Student: The target is an ArsR family DNA-binding transcriptional regulator from Alphaproteobacteria.

Target sequence: MSSADTEKTVEQLSALAQTTRLAVFRMLVQAGPTGMAAGQIGERLGVAKNTLSSHLSVLQHAGLIGRRRDGRNLIYGVRIDEVAGLIRVLVQDCCGGHPEVCAPIRDLTPTD

Starting antibody Fv, with heavy (HC) and light (LC) chains each numbered sequentially: VH: QVQLQESGPGLVKPSQTLSLTCSFSGFSLTTPFVLWGWIRQPSGKGLEWLAYIISKDSTVYNPSLKSRLTISKDTSKNQVSLKITSVTAADTAVYFCARVDDWTPDYWGQGTLVTVSS VL: DIQMTQSTSSLSASVGDRVTITCRASQRISRLLAWYQQKPGKAVKLLIYYASKLQSGVPSRFSGSGSGTDYTLTISSLQQEDFATYFCQQYHDFETTFGQGTKLEIK

A model of the two together, with the target as the first chain:
């Protein structure tokens, strides 16, 4: 794993290491590429607009989410390849390639 | 294998609506986390992104062209379509459709030339 | 929106040369940048994403680097099939934009 990949992984893990940011992230993963408006996220989580904006900025800077405009609304969406890349680092690189350590994680993935 | 094929009118008169269709095979429009898009290139110039489509109700448009663009998809036909209203000579370009994986166009069609001329 | 500038529109080089193509964003884009190759009569090909990640099937002589607003594509030893036009793309905003292209020509 390269130095750049390690630094990226650390930044992404740090972005997720907070209760509100983890909740936002999980909602956006569930919403898929359609995403959710900032107002909807704040309403569902009971988080003030300024606090939410700061959390969204941290997730965006880490490359885990993006945003688009829809009229006056900002719509946030997950970057799914970044999520998959983070999981891959944790499973393949961090587990040292030992199937007996990582087998339970593979069993948690949904079947198509 | 994935194949993408643009289809368009070739020639369109100014002020008319330009309609483009992208047909594809090798996977379904209902595959999750894959988007579809249109990009154009005027002769001898750079690439200009036009639109992405996620679902019937979830689209992203180039802000400078938004009022003139409509993107749609027909999952039963494996087709994505683009309309551009009120065309001018500035809309003369090669038009590409693309598969978009995580917000990057990773597979492109060959393109179709559309000329706007009287 | 975010403007992407490729200051060099055309670059001449010989087979075997090391070539660097630059791209500048009008604001910081957090390395959310891709590079594309376009040849006449062929489909556009994704080379690099996230500034430095090589797309599957792309030769290892291609590499990307950069951060903030300044990014580069490098071809370490130019091959005949590498003569093409190269575009950068920011996807920091979902309203994505491309650079105007750099044509790499045989010397």
């Amino acid at each position: 794993m390269s130095s750049a990949d390690t630094e990226k992984t650390v930044e992404q893990l740090s972005a997720l290491a907070q209760t509100t940011r983890l909740a936002v992230f999980r909602m956006l993963v569930q919403a898929g590429p359609t995403g959710m408006a900032a107002g909807q996220i704040g309403e569902r989580l009971g988080v003030a607009k300024n606090t939410l904006s700061s959390h969204l900025s941290v997730l965006q800077h880490a490359g885990l989410i993006g945003r688009r405009r829809d009229g006056r609304n900002l719509i946030y969406g997950v970057r799914i390849d970044e999520v998959a890349g983070l999981i891959r680092v944790l499973v393949q690189d961090c587990c040292g390639g030992h199937p007996e350590v990582c087998a339970p994680i593979r069993d948690l993935t949904p079947t198509d | 294998q994935v194949q993408l094929q643009e289809s368009g009118p070739g020639l369109v008169k100014p002020s008319q609506t330009l309609s483009l269709t992208c047909s594809f095979s090798g996977f379904s429009l209902t595959t999750p986390f894959v988007l579809w898009g249109w990009i154009r290139q005027p002769s001898g110039k750079g690439l200009e992104w036009l639109a992405y489509i996620i679902s019937k109700d979830s689209t992203v448009y180039n802000p400078s062209l938004k009022s003139r663009l409509t993107i749609s998809k027909d999952t039963s036909k494996n087709q994505v379509s683009l309309k551009i209203t009120s065309v001018t000579a500035a809309d003369t370009a090669v038009y590409f459709c693309a598969r978009v994986d995580d917000w990057t166009p990773d597979y492109w069609g060959q393109g179709t030339l559309v000329t706007v001329s009287s | 929106d975010i403007q992407m500038t490729q200051s060099t529109s055309s670059l001449s080089a010989s087979v075997g040369d090391r070539v660097t193509i630059t791209c500048r964003a009008s604001q910081r884009i957090s390395r959310l940048l891709a590079w594309y190759q376009q040849k006449p009569g062929k489909a556009v090909k994704l080379l690099i994403y996230y500034a430095s990640k090589l797309q599957s099937g792309v030769p290892s002589r291609f590499s990307g680097s950069g951060s903030g607003t300044d990014y580069t594509l490098t071809i370490s030893s130019l091959q005949q099939e590498d003569f093409a036009t190269y575009f950068c793309q920011q996807y920091h905003d979902f309203e994505t934009t491309f650079g105007q292209g750099t044509k790499l020509e045989i010397k």

Tutor: All structures and outcomes here are computed predictions rather than measurements.

Student: What happens with HC I54→H and LC F94→Q together?

Tutor: I54 rests against target P33 and T34, while F94 covers target G66, R67, R68 and G77 and makes a backbone hydrogen bond with R67. Predicted affinity falls sharply. No reliable pose emerges; losing hydrophobic packing is a plausible cause, but either substitution could be responsible.

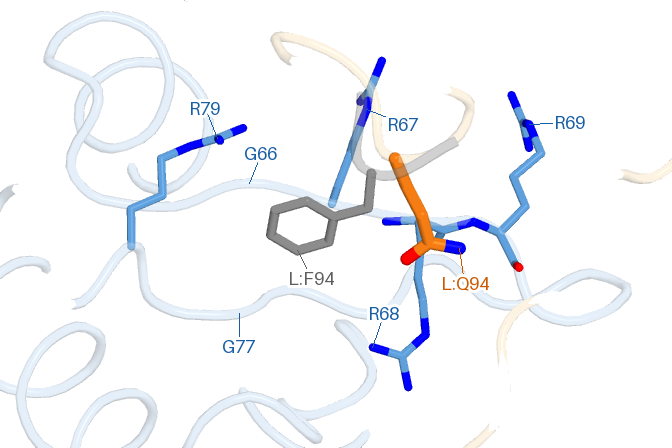
LC F94→Q overlaid on the earlier pose near target G66, R67 and R68, with the old side chain gray, the new orange and target residues blue. Dashes in these pictures mark polar contacts in a single prediction; some don't hold up in repeat predictions, and the text doesn't count them.

Student: And HC S55→N with LC Y91→P?

Tutor: S55 grazes target T34, and the Y91 backbone hydrogen-bonds to target R79. This mutant is a poorer predicted binder. Its placement is uncertain. Proline may distort CDR-L3, though its effect isn't isolated.

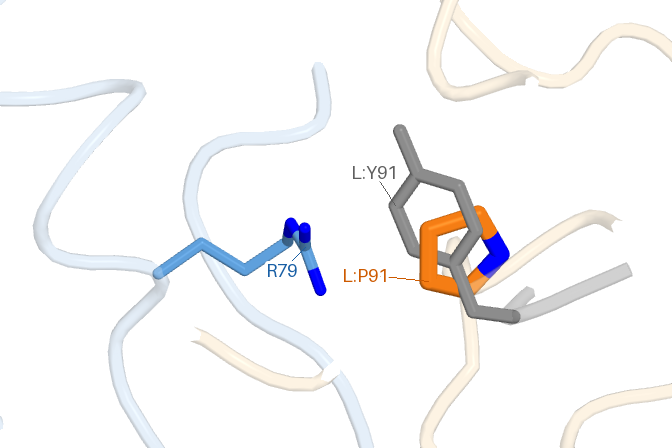
LC Y91→P beside target R79.

Student: What about LC K53→F?

Tutor: K53, in CDR-L2, forms a salt bridge with target D5. The predicted effect is strongly negative. The new contacts are unresolved, but phenylalanine cannot pair with an acid, which may explain the loss.

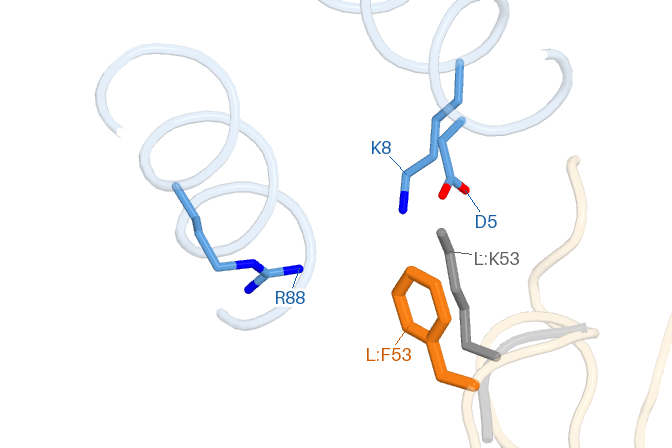
LC K53→F with target D5, K8 and R88.

Student: How does HC W103→G fare?

Tutor: W103, in CDR-H3, only brushes target P33, R68 and V78. The mutant underperforms badly in silico and has no dependable pose. Such light contacts don't explain that; perhaps the large ring supports the loop's shape.

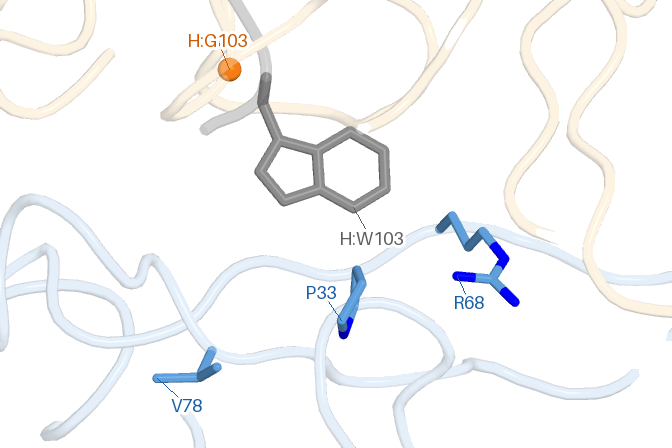
HC W103→G overlaid on the earlier pose, with target P33, R68 and V78.

Student: And HC F33→V?

Tutor: F33, in CDR-H1, nestles against target G32, P33 and I80. Valine is computed to be highly unfavorable. No clear pose results, possibly because the short side chain cannot span this nonpolar patch.

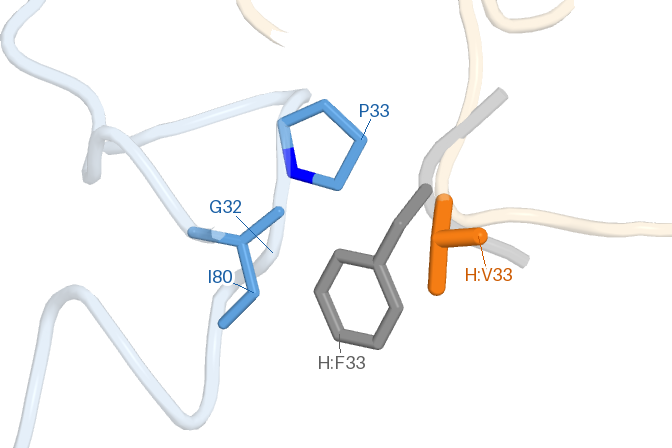
HC F33→V overlaid on the earlier pose, with target G32, P33 and I80.

Student: What about HC F33→G?

Tutor: This replaces the same ring on target G32, P33 and I80. Predicted affinity drops steeply, and the complex is ill-defined. Together with valine, glycine suggests that the patch needs bulk.

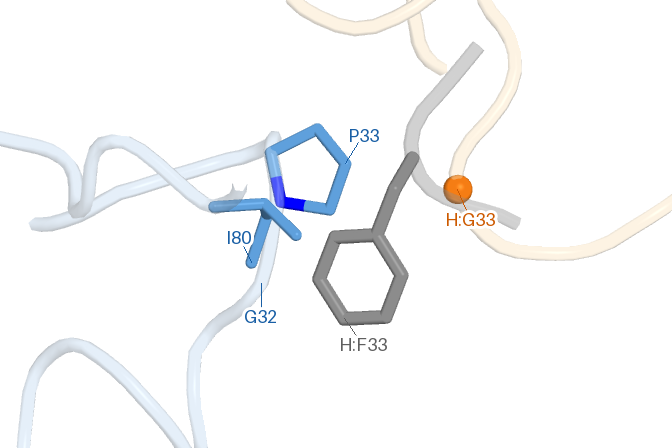
HC F33→G with target G32, P33 and I80.

Student: What comes of HC S55→R plus LC F94→E?

Tutor: S55 lies at the edge of target T34, and F94 lies across the target strands at G66 to R68 and G77. The result is a far poorer predicted binder, without a trustworthy pose. Glutamate may be no substitute for a ring despite the nearby target arginines, or the new HC arginine may crowd its site.

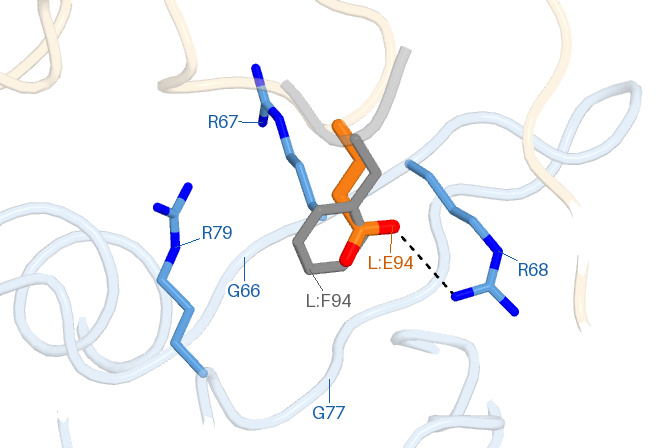
LC F94→E with target G66, R67, R68, G77 and R79.

Student: And HC S58→N?

Tutor: S58, in CDR-H2, touches target T34 and hydrogen-bonds to target R68. The predicted effect is large and negative. With no firm pose, one can only infer that the space suits a small hydroxyl better than an amide.

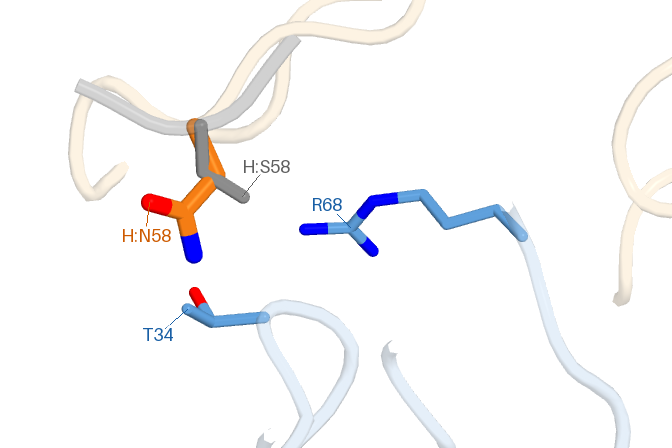
HC S58→N overlaid on the earlier pose, with target T34 and R68.

Student: How about LC L32→K?

Tutor: L32, in CDR-L1, leans on target R79. Lysine underperforms severely in silico, so the start remains the incumbent. The geometry is uncertain, but a positive charge beside that arginine could be repelled.

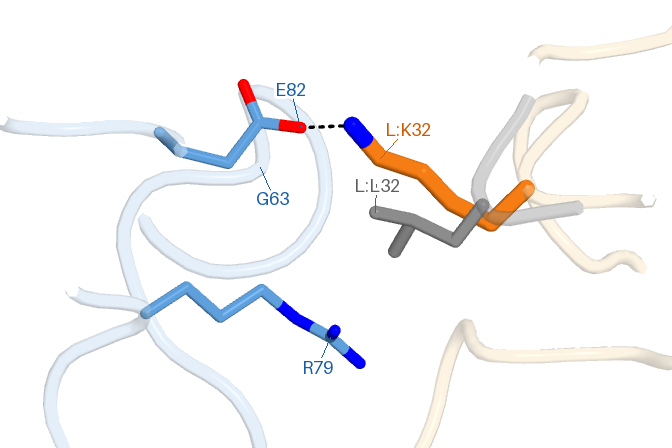
LC L32→K with target G63, R79 and E82.

Student: What does HC D101→N do?

Tutor: D101, in CDR-H3, holds its negative charge close to target D81. Predicted affinity rises, and this mutant becomes the incumbent. N101 makes only glancing contact with D81, so the gain probably comes from removing repulsion while keeping a similar shape.

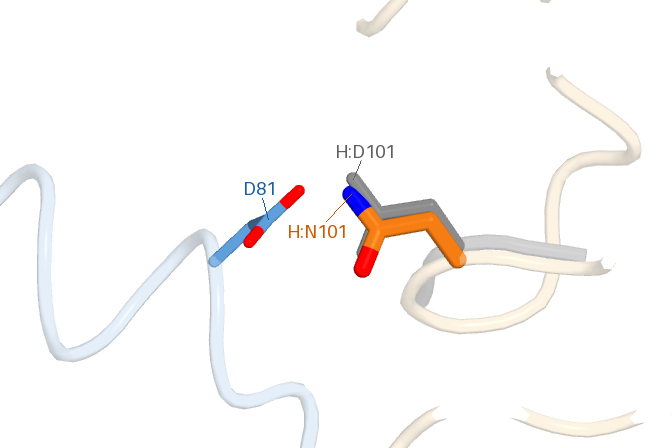
HC D101→N beside target D81.

Student: And HC F33→G on this background?

Tutor: Here F33 contacts target G32, P33, V78 and I80. Glycine is again computed to be very unfavorable, with no settled pose. Easing repulsion elsewhere apparently cannot make up for the missing ring.

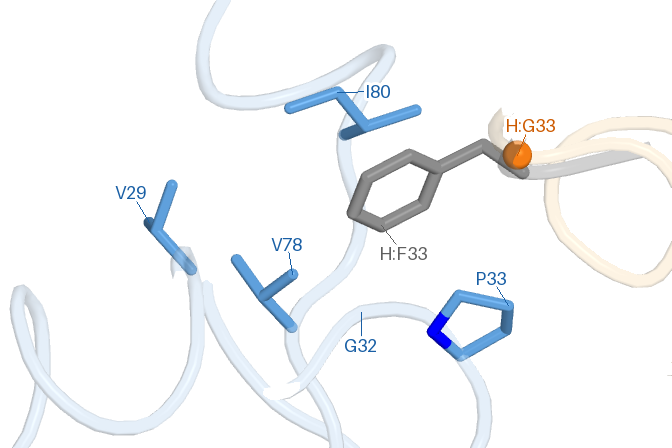
HC F33→G overlaid on the earlier pose, with target V29, G32, P33, V78 and I80.

Student: What about HC F33→W with LC L32→Y?

Tutor: F33 occupies that same patch, and L32 sits against target R79. The pair outperforms the incumbent in silico, and both substitutions carry forward. W33 keeps the old contacts and reaches target V29. Y32 retains R79, packs against and hydrogen-bonds to target E82, and bonds to the target G63 backbone.

Elsewhere, HC L35 meets target P33, HC S58 hydrogen-bonds to target T34, and LC Y50 gains a hydrogen bond to target K8 while leaving E82. Broader rings and an added hydroxyl plausibly help, but neither substitution can be credited alone.

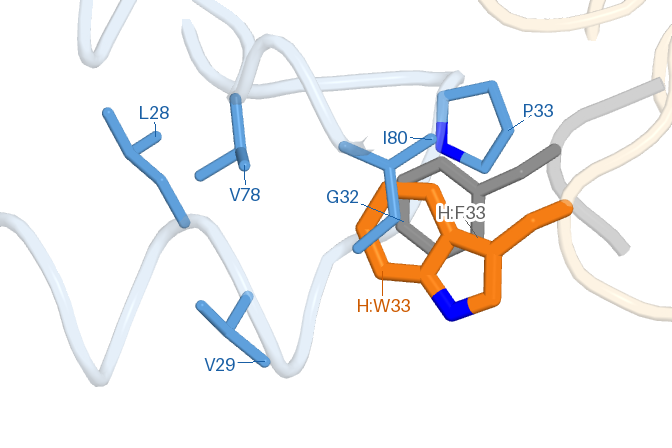
HC F33→W with target L28, V29, G32, P33, V78 and I80.

Student: How does LC E95→D fare?

Tutor: E95, in CDR-L3, lies against target R68 and R69 and hydrogen-bonds to the R69 backbone. The mutant is a better predicted binder and takes over as incumbent. D95 keeps the R68 contact and that bond, though not the R69 packing. HC N101 gains a hydrogen bond to target D81, while LC Y32 loses its bond to target G63. The shorter acid may hold its place with less flexibility to give up, but the contacts offer no clear explanation.

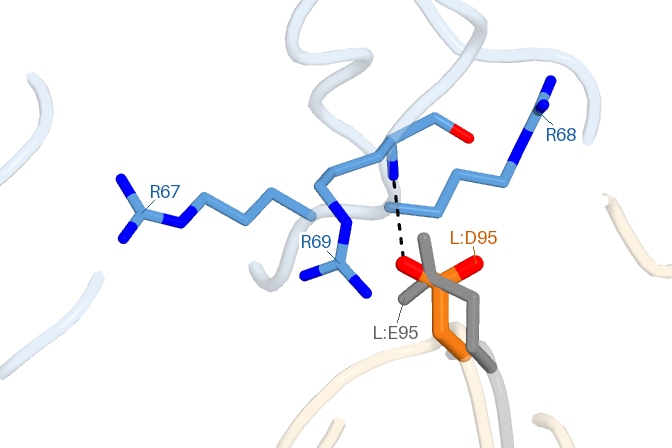
LC E95→D with target R67, R68 and R69.

Student: And HC D102→H?

Tutor: D102, in CDR-H3, fits against target R79, I80 and D81, hydrogen-bonding to the backbone of the latter two despite D81's like charge. Predicted affinity falls. H102 keeps only packing against D81. Contacts from HC L35 to target P33 and HC N101 to target D81 go too, as does LC Y32's packing on target E82. Aspartate's backbone bonds seem to outweigh the repulsion.

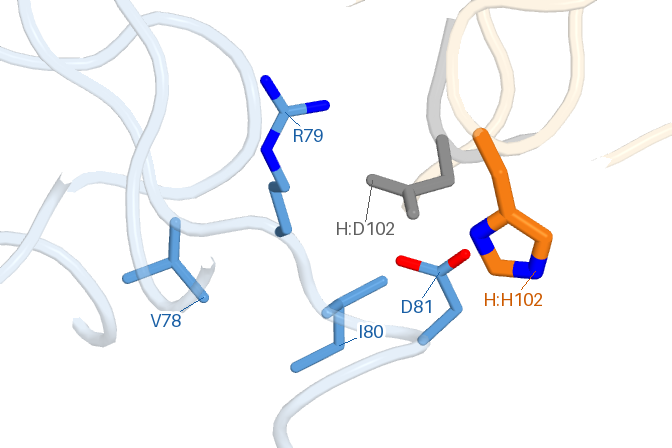
HC D102→H with target V78, R79, I80 and D81.

Student: What about LC Y49→F?

Tutor: This framework tyrosine has no consistent target contact. Predicted affinity is essentially unchanged, and the incumbent stays. F49 just skims target D81, so the hydroxyl appears to matter little.

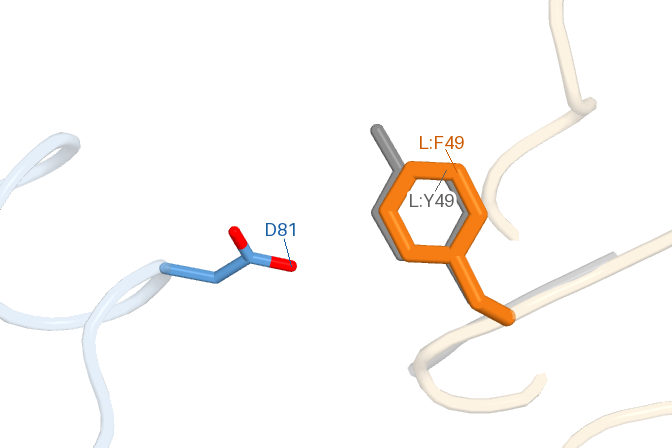
LC Y49→F near target D81.

Student: And LC Y32→L together with LC D95→F?

Tutor: Y32 engages target R79 and E82, while D95 holds target R68 and the R69 backbone. The combination is computed to be strongly unfavorable and cannot be placed reliably. Both side chains lose their hydrogen-bonding groups. Leucine is tolerated in earlier incumbents, which casts suspicion on F95 without isolating it.

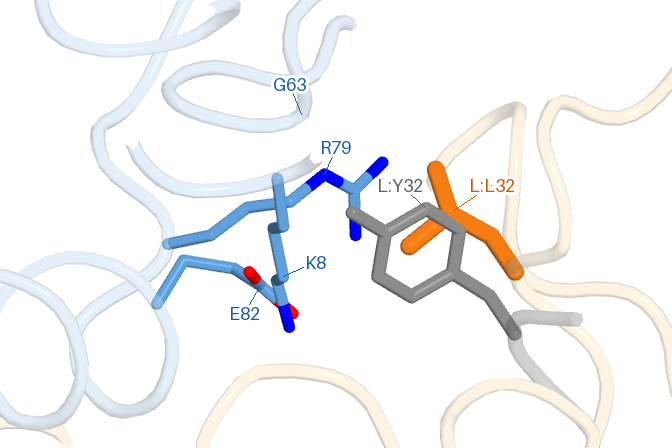
LC Y32→L with target K8, G63, R79 and E82.

Student: What does HC P32→D do?

Tutor: P32, in CDR-H1, has marginal contact with target P33. The predicted effect is about neutral, so proline is retained. D32 is equally peripheral. HC V60 gains contact with target T34 and HC N101 loses its bond to target D81, changes that may offset each other.

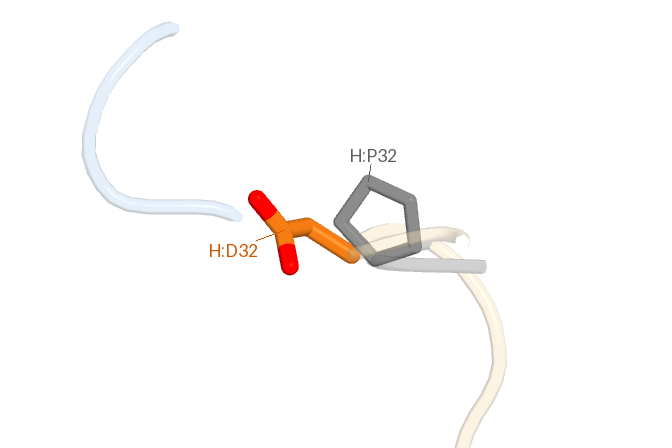
HC P32→D, with no target residue near enough to draw.

Student: Which design ranks highest overall?

Tutor: The incumbent carrying HC F33→W, HC D101→N, LC L32→Y and LC E95→D, a far better predicted binder than the start.

Its sequence: VH: QVQLQESGPGLVKPSQTLSLTCSFSGFSLTTPWVLWGWIRQPSGKGLEWLAYIISKDSTVYNPSLKSRLTISKDTSKNQVSLKITSVTAADTAVYFCARVNDWTPDYWGQGTLVTVSS VL: DIQMTQSTSSLSASVGDRVTITCRASQRISRYLAWYQQKPGKAVKLLIYYASKLQSGVPSRFSGSGSGTDYTLTISSLQQEDFATYFCQQYHDFDTTFGQGTKLEIK

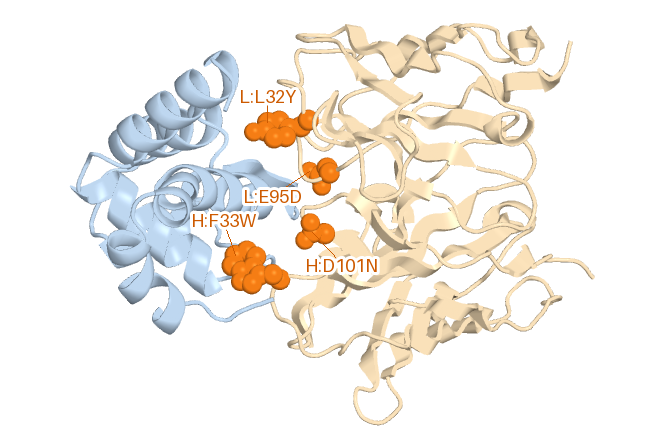
The final complex, with the target pale blue, the binder pale orange and side chains differing from the start as orange spheres.

Student: So what does this target want from a binder?

Tutor: The predictions favor aromatic rings at three sites: HC W33 on the nonpolar patch around target V29, P33, V78 and I80; LC F94 across the target strands at G66 to R68 and G77; and LC Y32 against target R79, with a hydroxyl for E82.

They also favor short polar side chains. HC D102 and LC D95 bond to the target backbone, neutral HC N101 sits beside target D81, and small HC S58 meets target T34. They support keeping HC W103 by target R68 and, less certainly, hydrophobic HC I54 and the CDR-L3 backbone that holds target R79. Lysine is preferred to phenylalanine at LC 53, although its salt bridge is not among the final contacts.

They disfavor shrinking HC W33 or W103, placing lysine at LC 32 beside target R79, and treating neighboring acids alike: neutralizing HC 101 is predicted to help, whereas histidine at HC 102 gives up backbone hydrogen bonds.